# Designing a nanobody against TehB

The target is the tellurium resistance protein TehB from Sulfurovum sp.

Target sequence: MAIEDKERWNTKYQNKQTPNLPTEIVKEYASFSSGKVALDVACGLGRHSKYLAKQGFKVDALDISSVAISKLQNIENITAIEVDFDTYTLQKEKYDLIVCTYYLERKIFSQMIDALKPNGILIMETFIQHAINEREPSNPLFMLHSGELESFFKKRCEILHIKEWIDSDYQGFKTMKTSMVARKKRE

Starting nanobody, numbered sequentially along the chain: QVQLQESGGGLVQAGGSLRLSCAASGTIVSDNPMGWYRQAPGKERELVAGIPSVDFTTYADSVKSRFTISRDNAKNTVYLQMNSLKPEDTAVYYCAAGRSPRSGDLYWGQGTQVTVSS

The predicted pose of the binder on its target:
Amino acid sequence: MAIEDKERWNTKYQNKQTPNLPTEIVKEYASFSSGKVALDVACGLGRHSKYLAKQGFKVDALDISSVAISKLQNIENITAIEVDFDTYTLQKEKYDLIVCTYYLERKIFSQMIDALKPNGILIMETFIQHAINEREPSNPLFMLHSGELESFFKKRCEILHIKEWIDSDYQGFKTMKTSMVARKKRE
Amino acid sequence: QVQLQESGGGLVQAGGSLRLSCAASGTIVSDNPMGWYRQAPGKERELVAGIPSVDFTTYADSVKSRFTISRDNAKNTVYLQMNSLKPEDTAVYYCAAGRSPRSGDLYWGQGTQVTVSS
């Protein structure tokens, strides 16, 4: 339930159990955006929102956690909004750049493409299902699988970057990760 | 109320084939992650085949090329075609549907037994 997710994430953010530095893929590829209107999906404590705002973006920062959103209030160029993506619909053709890291909701994949302006950029990075993952698997059906991002997004986007690699989660457990940068096709 | 009803299990000789069906109600199979899990005696339940998103399928390595997951959206039904069955495929097979991606919860069917004799 969305309330249970909110409470779980509020606890994590109060305890500062999440990363606070922008990911390398966002630092490397944010400049590929031709405009400065950005969305940070499931922004958490706002590591990417803050980075993008410093790079001159006007950022919509969306998260289910009221604790996370409260910590993002009154920051220049950041509009922080508490949302539940089970019920929230992204505005179409609004963003030059969308960042979605360590959050997976397949129901919003098409919405993210729709929310991009023509030639807009989507940056994603998250975990994928793999036998080497050391944590108890979340249900594999909900995890991304190898090749899945490329398979979905190549239909409506040009894939500028795609990578899968072995890394560690923020608690140090071995995990397989993927990252992608996609540009929305015209038409 | 989500309900998942499996059918098509049974006893089959090694090398044979079975087709499992999962009729769903209260959820739409084209809109949600769908999959087949199995549980052999003394083992944990494992994902065998899945449709985690539209137009993407995934399979456990042990069943690749032998099993095919599919769906019929008009009948709101998911299938598992199992070919070249081996005794190690013996298990209770469960249909599963996505419930909450954040918690990882699934809706489950009651299961159907598949027994492969040598």
């Amino acid at each position: 339930m969305a309330i249970e997710d909110k409470e779980r994430w509020n606890t994590k953010y109060q305890n500062k159990q999440t990363p606070n530095l922008p990911t390398e893929i966002v630092k490397e590829y944010a400049s590929f955006s031709s405009g400065k209107v950005a969305l940070d999906v499931a922004c958490g404590l706002g590591r990417h929102s803050k980075y993008l705002a410093k790079q001159g973006f006007k950022v919509d920062a969306l998260d289910i956690s009221s604790v996370a959103i409260s910590k993002l209030q009154n920051i220049e160029n950041i509009t922080a909004i508490e949302v539940d993506f089970d019920t929230y619909t992204l505005q179409k053709e609004k963003y030059d750049l969308i960042v979605c890291t360590y959050y997976l909701e397949r129901k919003i994949f098409s919405q993210m493409i729709d929310a991009l302006k023509p030639n807009g950029i989507l940056i994603m990075e998250t975990f994928i299902q793999h036998a080497i993952n050391e944590r108890e698997p979340s249900n594999p059906l909900f995890m991304l699988h190898s090749g899945e991002l490329e398979s979905f997004f190549k239909k409506r986007c040009e894939i500028l970057h795609i990578k899968e690699w072995i890394d560690s989660d923020y608690q140090g457990f071995k995990t397989m990760k993927t990252s992608m940068v996609a540009r929305k096709k015209r038409e | 109320q989500v309900q998942l009803q499996e059918s098509g299990g049974g006893l089959v000789q090694a090398g044979g084939s079975l087709r499992l069906s999962c009729a769903a109600s209260g959820t739409i199979v084209s809109d949600n992650p769908m999959g087949w899990y199995r549980q052999a005696p003394g083992k944990e339940r494992e994902l065998v085949a899945g449709i985690p998103s539209v137009d993407f399928t995934t399979y456990a390595d042990s069943v690749k090329s032998r099993f095919t997951i599919s769906r019929d959206n008009a009948k709101n039904t998911v299938y598992l075609q199992m070919n070249s069955l081996k005794p190690e495929d013996t298990a209770v097979y469960y249909c599963a549907a996505g419930r909450s991606p954040r918690s990882g919860d699934l809706y489950w069917g009651q299961g159907t037994q598949v027994t492969v004799s040598s």

All structures and binding effects here are computed, and only experiments could confirm them.

## 1. M34W+F56H+R99L

M34W+F56H+R99L is predicted to be severely damaging. In the starting nanobody, Phe56 of CDR2 lies against the target's His145, Glu148 and Ser151, while Met34 and Arg99 only graze TehB. Histidine may cover that patch less well, but the candidate has no reliable placement, and the replacements cannot be judged separately.

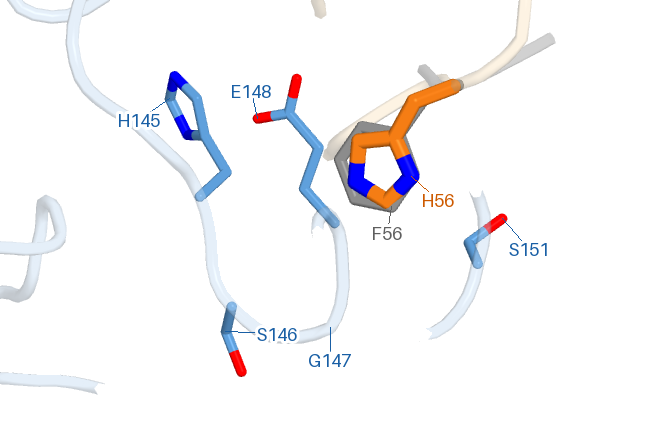
F56H near His145, Glu148 and Ser151, with the old side chain gray, the new one orange and target residues blue. Throughout, dashed lines are the polar contacts of just the one model drawn; the text follows the consensus of the predictions, so the two can differ.

## 2. P101M

P101M is expected to be a weaker binder than the starting design. Pro101 in CDR3 rests on the target's Phe142. Methionine trades a rigid ring for a long, flexible chain, but without a credible model of the complex, contacts cannot explain the loss.

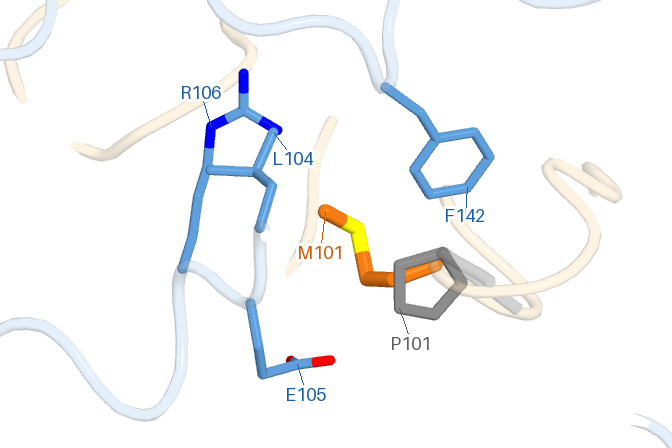
P101M beside target residues Leu104, Glu105, Arg106 and Phe142.

## 3. S53A

S53A is predicted to be advantageous and becomes the incumbent. Ser53 in CDR2 hydrogen-bonds to the target's Glu148, whereas alanine merely brushes that residue and nearby Arg106. No new interaction accounts for the gain; perhaps the hydroxyl's bond does not repay the cost of shedding water.

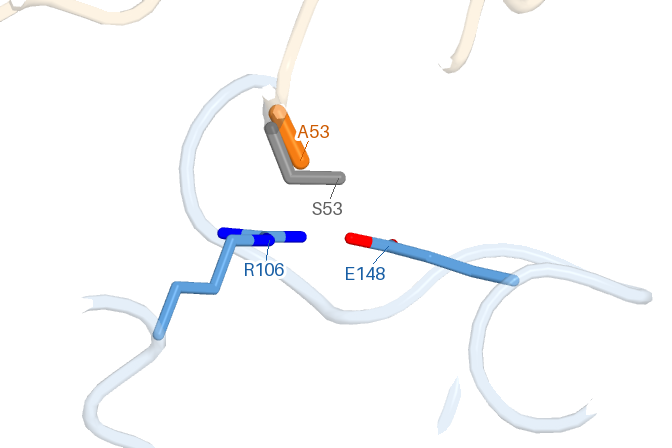
S53A with the target's Arg106 and Glu148.

## 4. P33F+G35S+L106I

P33F+G35S+L106I greatly underperforms the incumbent in silico. In CDR1, Pro33 sits against the target's Leu141 and Phe142, with Gly35 just reaching Leu141; in CDR3, Leu106 meets the target's Asn139 and Phe142. Added bulk and altered branching could crowd this loop, though no dependable pose emerges to show it.

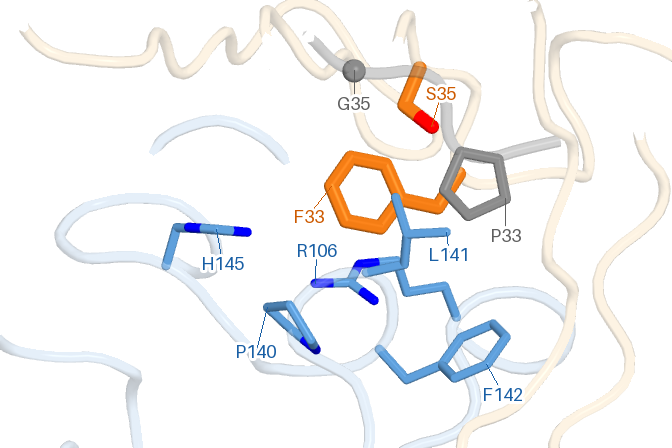
P33F and G35S around target residues Pro140, Leu141 and Phe142.

## 5. D31W+P101M

With D31W+P101M, the nanobody is predicted to bind much more weakly. Asp31 in CDR1 has no persistent partner, and Pro101 leans on the target's Phe142. Both become larger and more hydrophobic, but the complex is too uncertain to say where they go. The incumbent keeps only S53A.

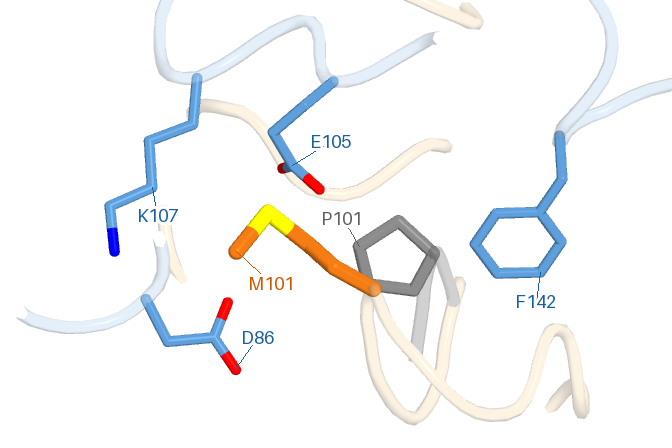
P101M with the target's Glu105, Lys107 and Phe142.

## 6. P52L+V54E+T58I

P52L+V54E+T58I is predicted to be beneficial, and all three CDR2 replacements are carried forward. Val54 has no steady contact, but Glu54 lies against the target's Phe152 and pairs with Lys155, which loses its salt bridge to the nanobody's Asp55. Leu52 keeps proline's contact with the target's Leu141 while leaving His145. Ile58 gives up threonine's hydrogen bond to that histidine, still packs against it, and also reaches the target's Pro140.

Ala53 now meets Phe152 as well. Nonpolar packing and the relocated charge pair may both help, but their shares are unknown.

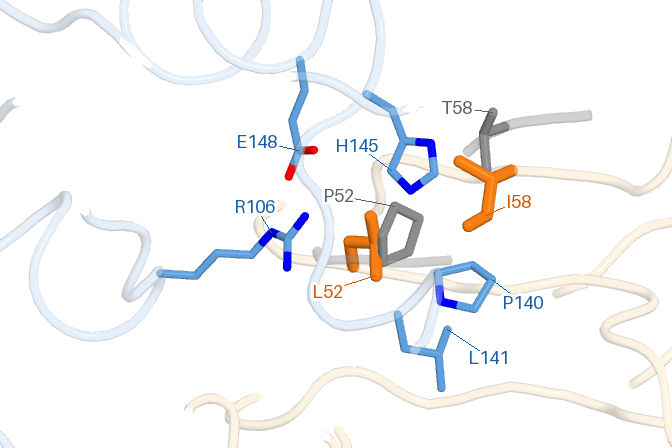
P52L and T58I near target residues Pro140, Leu141 and His145.

## 7. G35Q+F56L+S100G

G35Q+F56L+S100G is predicted to be strongly deleterious. Phe56 spans the target's His145, Gly147, Glu148 and Ser151, while Gly35 and Ser100 make only glancing contacts. Losing the flat ring, crowding position 35 or loosening CDR3 with glycine could each be responsible; the candidate cannot be placed with confidence.

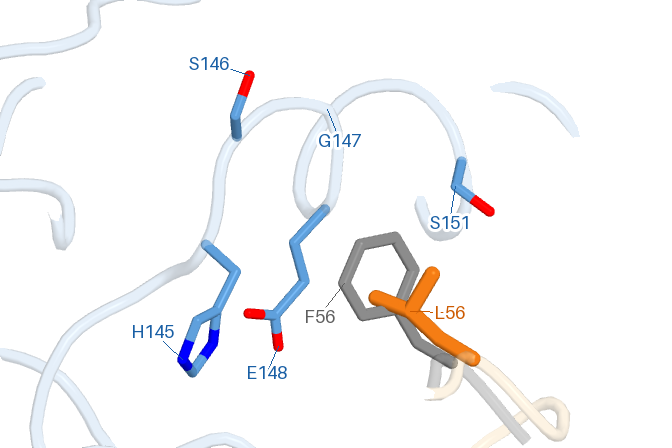
F56L against the target's His145, Gly147, Glu148 and Ser151.

## 8. E54I+I58S+G104L

E54I+I58S+G104L is expected to give a far weaker binder. Isoleucine cannot reproduce Glu54's salt bridge to the target's Lys155, and serine offers less surface than Ile58 to the target's Pro140 and His145. Leucine might also disturb Gly104's backbone hydrogen bond to the target's Asn139. With no trustworthy pose, these remain possibilities.

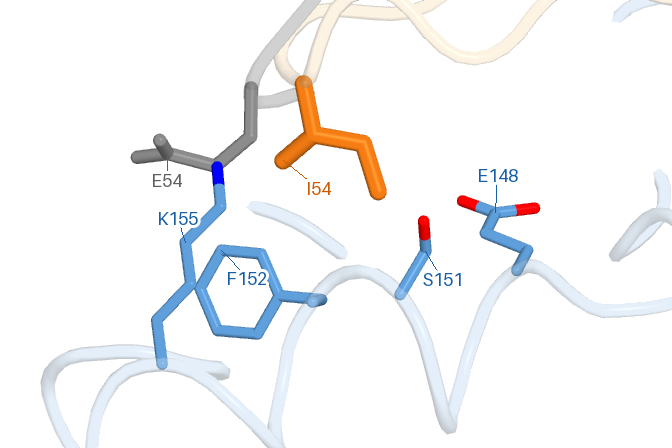
E54I beside target residues Phe152 and Lys155.

## 9. L52P+I58T

The double reversion L52P+I58T underperforms in silico. Pro52 regains its contact with the target's His145, and Thr58 hydrogen-bonds to that histidine again but leaves the target's Pro140. Although unchanged, Ala53 and Glu54 lose the target's Phe152, and the salt bridge to Lys155 disappears. Leu52, Ile58 or both therefore seem to help position the intervening loop.

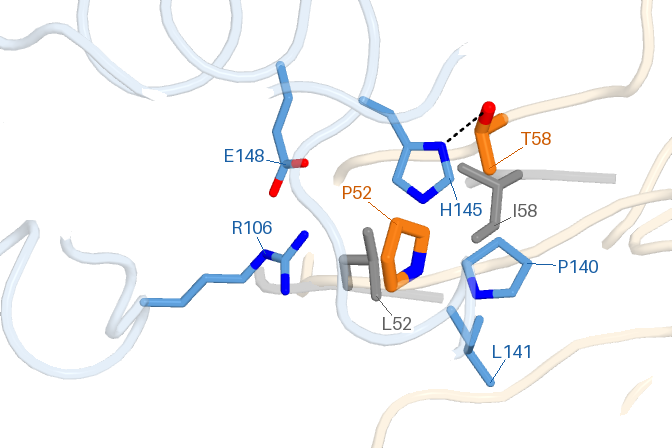
L52P and I58T with the target's Pro140, Leu141 and His145.

## 10. L52Q

The L52Q candidate is predicted to bind more weakly. Where leucine packs against the target's Leu141, glutamine hydrogen-bonds to that residue's backbone and engages the target's Arg106 through packing and hydrogen bonding. Meanwhile, Ala53 and Ile58 lose their contacts with the target's Phe152 and Pro140, respectively. The polar bonds apparently fail to compensate for the nonpolar fit.

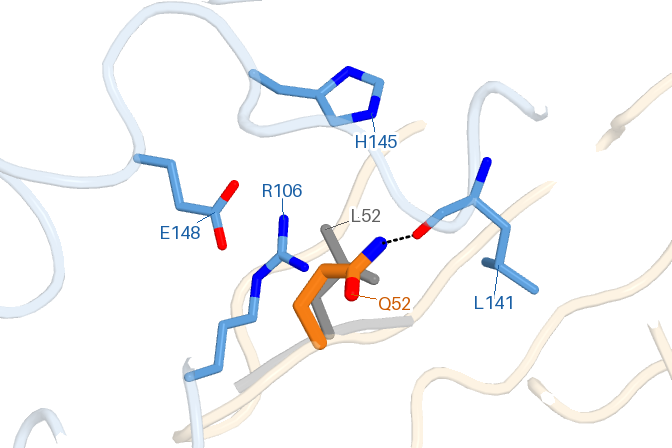
L52Q near target residues Arg106 and Leu141.

## 11. R99K

R99K is predicted to be neutral, so the incumbent stays. Arg99 in CDR3 skims the target's Met1 and Phe142, and lysine skims only the latter. The nanobody's Arg102 loses a salt bridge to the target's Asp86, meeting its Tyr103 and approaching its like-charged Arg8. Keeping the charge at a peripheral position plausibly changes little overall.

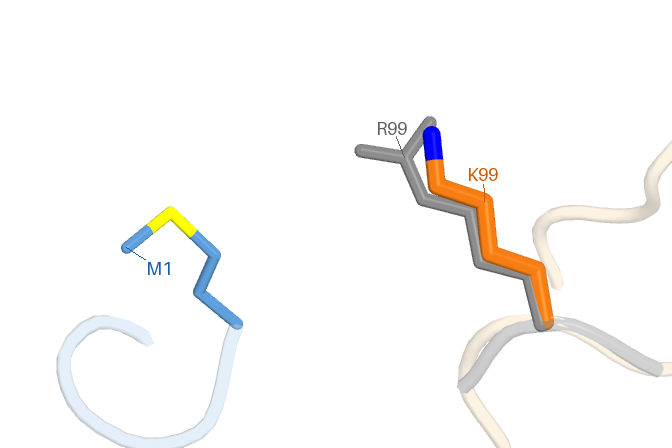
R99K with the target's Met1.

## 12. P33A+R102P

P33A+R102P is predicted to be damaging. The smaller Ala33 retains the target's Leu141 but loses Phe142. Arg102 forms salt bridges with the target's Asp5 and Asp86; proline forfeits these, instead packing against TehB's Asp5 and Trp9 and making a backbone hydrogen bond to its Arg8. CDR2 contacts also rearrange, with Phe56 leaving the target's His145. Lost charge pairing and lost packing are both plausible causes.

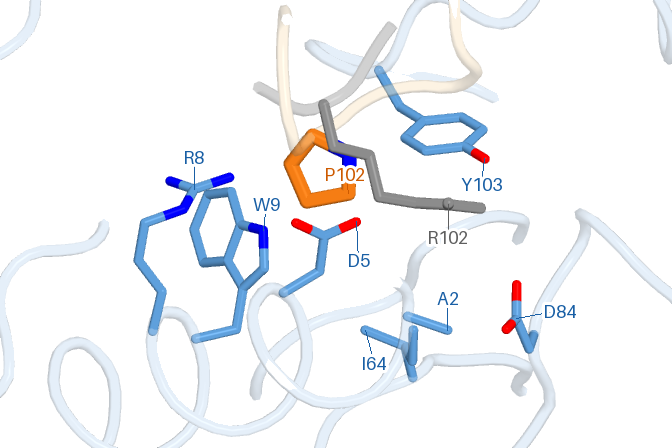
R102P among target residues Asp5, Arg8 and Trp9.

## 13. I58V+R102P

In silico, I58V+R102P underperforms by a wide margin. Valine shortens the side chain touching the target's Pro140 and His145, while proline again removes the charge facing its Asp5 and Asp86. No convincing complex results. The recurrence casts suspicion on R102P without isolating it.

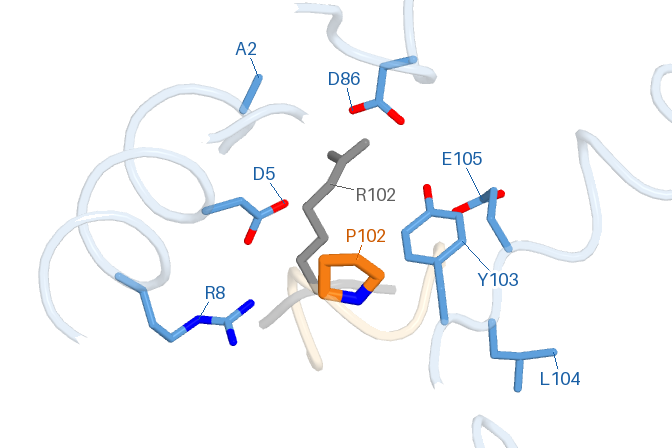
R102P near the target's Asp5, Arg8 and Asp86.

## 14. F56S+R102I+L106Y

F56S+R102I+L106Y is predicted to bind far more weakly. It removes the ring lying over the target's His145 and Glu148, removes the cation paired with its aspartates, and enlarges the side chain beside its Asn139 and Phe142. Any of these could hurt, and the placement is too doubtful to distinguish them.

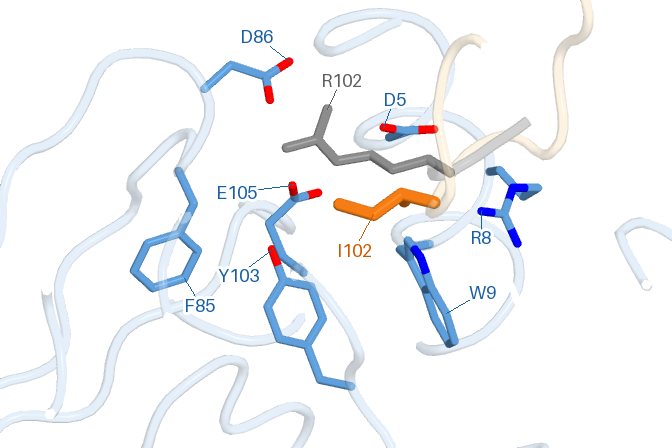
R102I with target residues Asp5, Asp86 and Tyr103.

## 15. D31W+P101M

D31W+P101M now outperforms the incumbent in silico and is adopted. Unlike the unengaged Asp31, Trp31 lies against the target's Lys107, whose long, cationic side chain suits an aromatic face. Met101 preserves proline's contact with the target's Phe142 and extends to its Leu104 and Glu105. Framework Tyr37 gains the target's Leu141, although Gly104 and Leu106 release its Asn139.

The same pair is predicted to be very damaging in candidate 5, which differs only in lacking P52L+V54E+T58I. The revised CDR2 may seat the nanobody so that the larger side chains become useful.

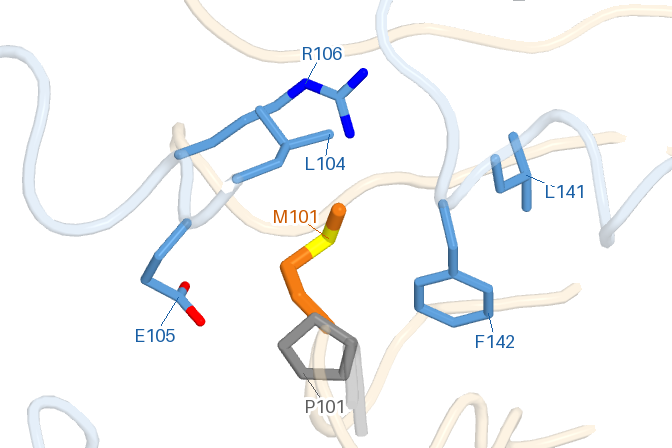
P101M beside the target's Leu104, Glu105 and Phe142.

## 16. P33F

On its own, P33F is predicted to be highly deleterious. Proline fits against the target's Leu141 and Phe142, whereas phenylalanine meets Pro140 and Leu141 as the whole nanobody shifts. Trp31 loses the target's Lys107, and Tyr37 loses both its packing and its hydrogen bond to the target's Asn139. Despite new contacts from Met101 and Leu106, the ring appears too large for the incumbent's arrangement.

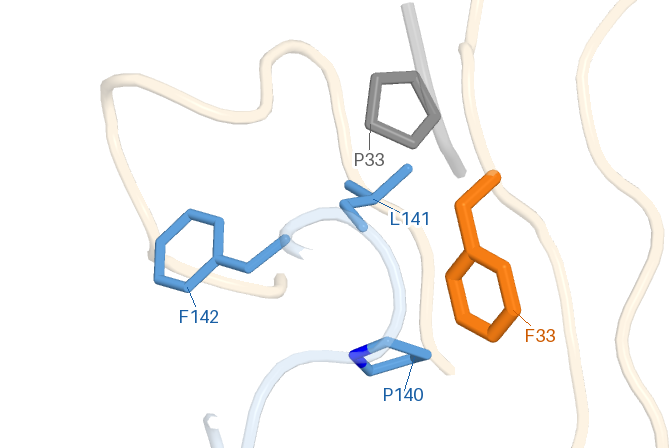
P33F against target residues Pro140, Leu141 and Phe142.

## 17. I58Q+M101L

I58Q+M101L is expected to be a much weaker binder. Glutamine puts a polar amide where Ile58 meets the target's Pro140 and His145. Branched leucine may not match methionine's reach across the target's Leu104, Glu105 and Phe142. No reliable structure is available to test either explanation.

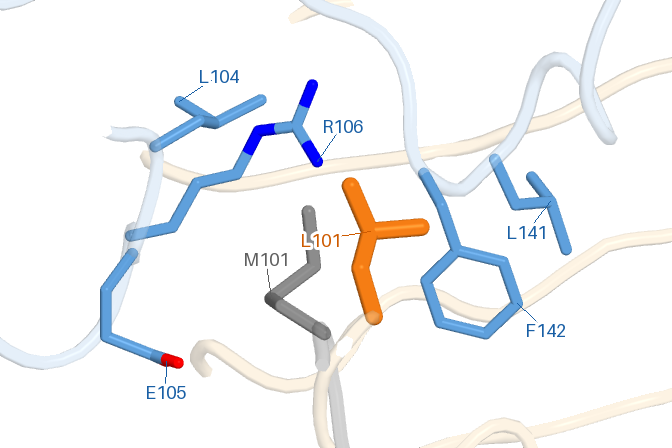
M101L laid onto the earlier design's pose, near the target's Leu104, Glu105 and Phe142.

## The final design and what TehB favors

The best design is candidate 15, carrying D31W+P52L+S53A+V54E+T58I+P101M. It is predicted to bind much more tightly than the starting nanobody, with moderate confidence in the modelled interface.

Final sequence: QVQLQESGGGLVQAGGSLRLSCAASGTIVSWNPMGWYRQAPGKERELVAGILAEDFTIYADSVKSRFTISRDNAKNTVYLQMNSLKPEDTAVYYCAAGRSMRSGDLYWGQGTQVTVSS

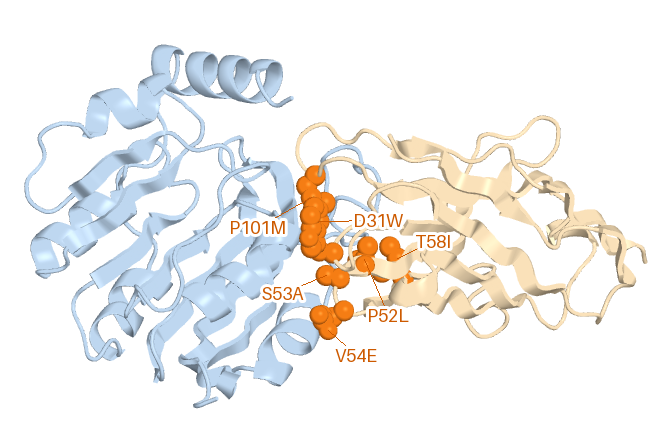
The final complex, with TehB pale blue, the nanobody pale orange and side chains that differ from the start as orange spheres.

The predictions favor a close, largely nonpolar fit around TehB's loop from Asn139 to His145. The nanobody supplies it through compact Pro33, aliphatic Leu47, Leu52, Ile58 and Leu106, and hydrogen-bonding Tyr37. Along the adjoining target helix, the favored combination is small Ala53, acidic Glu54 facing TehB's Lys155, and aromatic Phe56. Elsewhere, Arg102 offers a positive charge to the target's Asp5 and, in the final model, Asp84. Trp31 and Met101 extend the interface, but are favored as a pair only with the revised CDR2.

The predictions argue against a bulky ring at nanobody position 33 and a polar amide at 52, and they prefer alanine to serine at 53. More tentatively, since these replacements come only in combinations, they discourage removing the ring at 56, removing the charge at 54 or 102, and making 58 smaller or polar. In CDR2, they favor preserving packing over adding hydrogen bonds.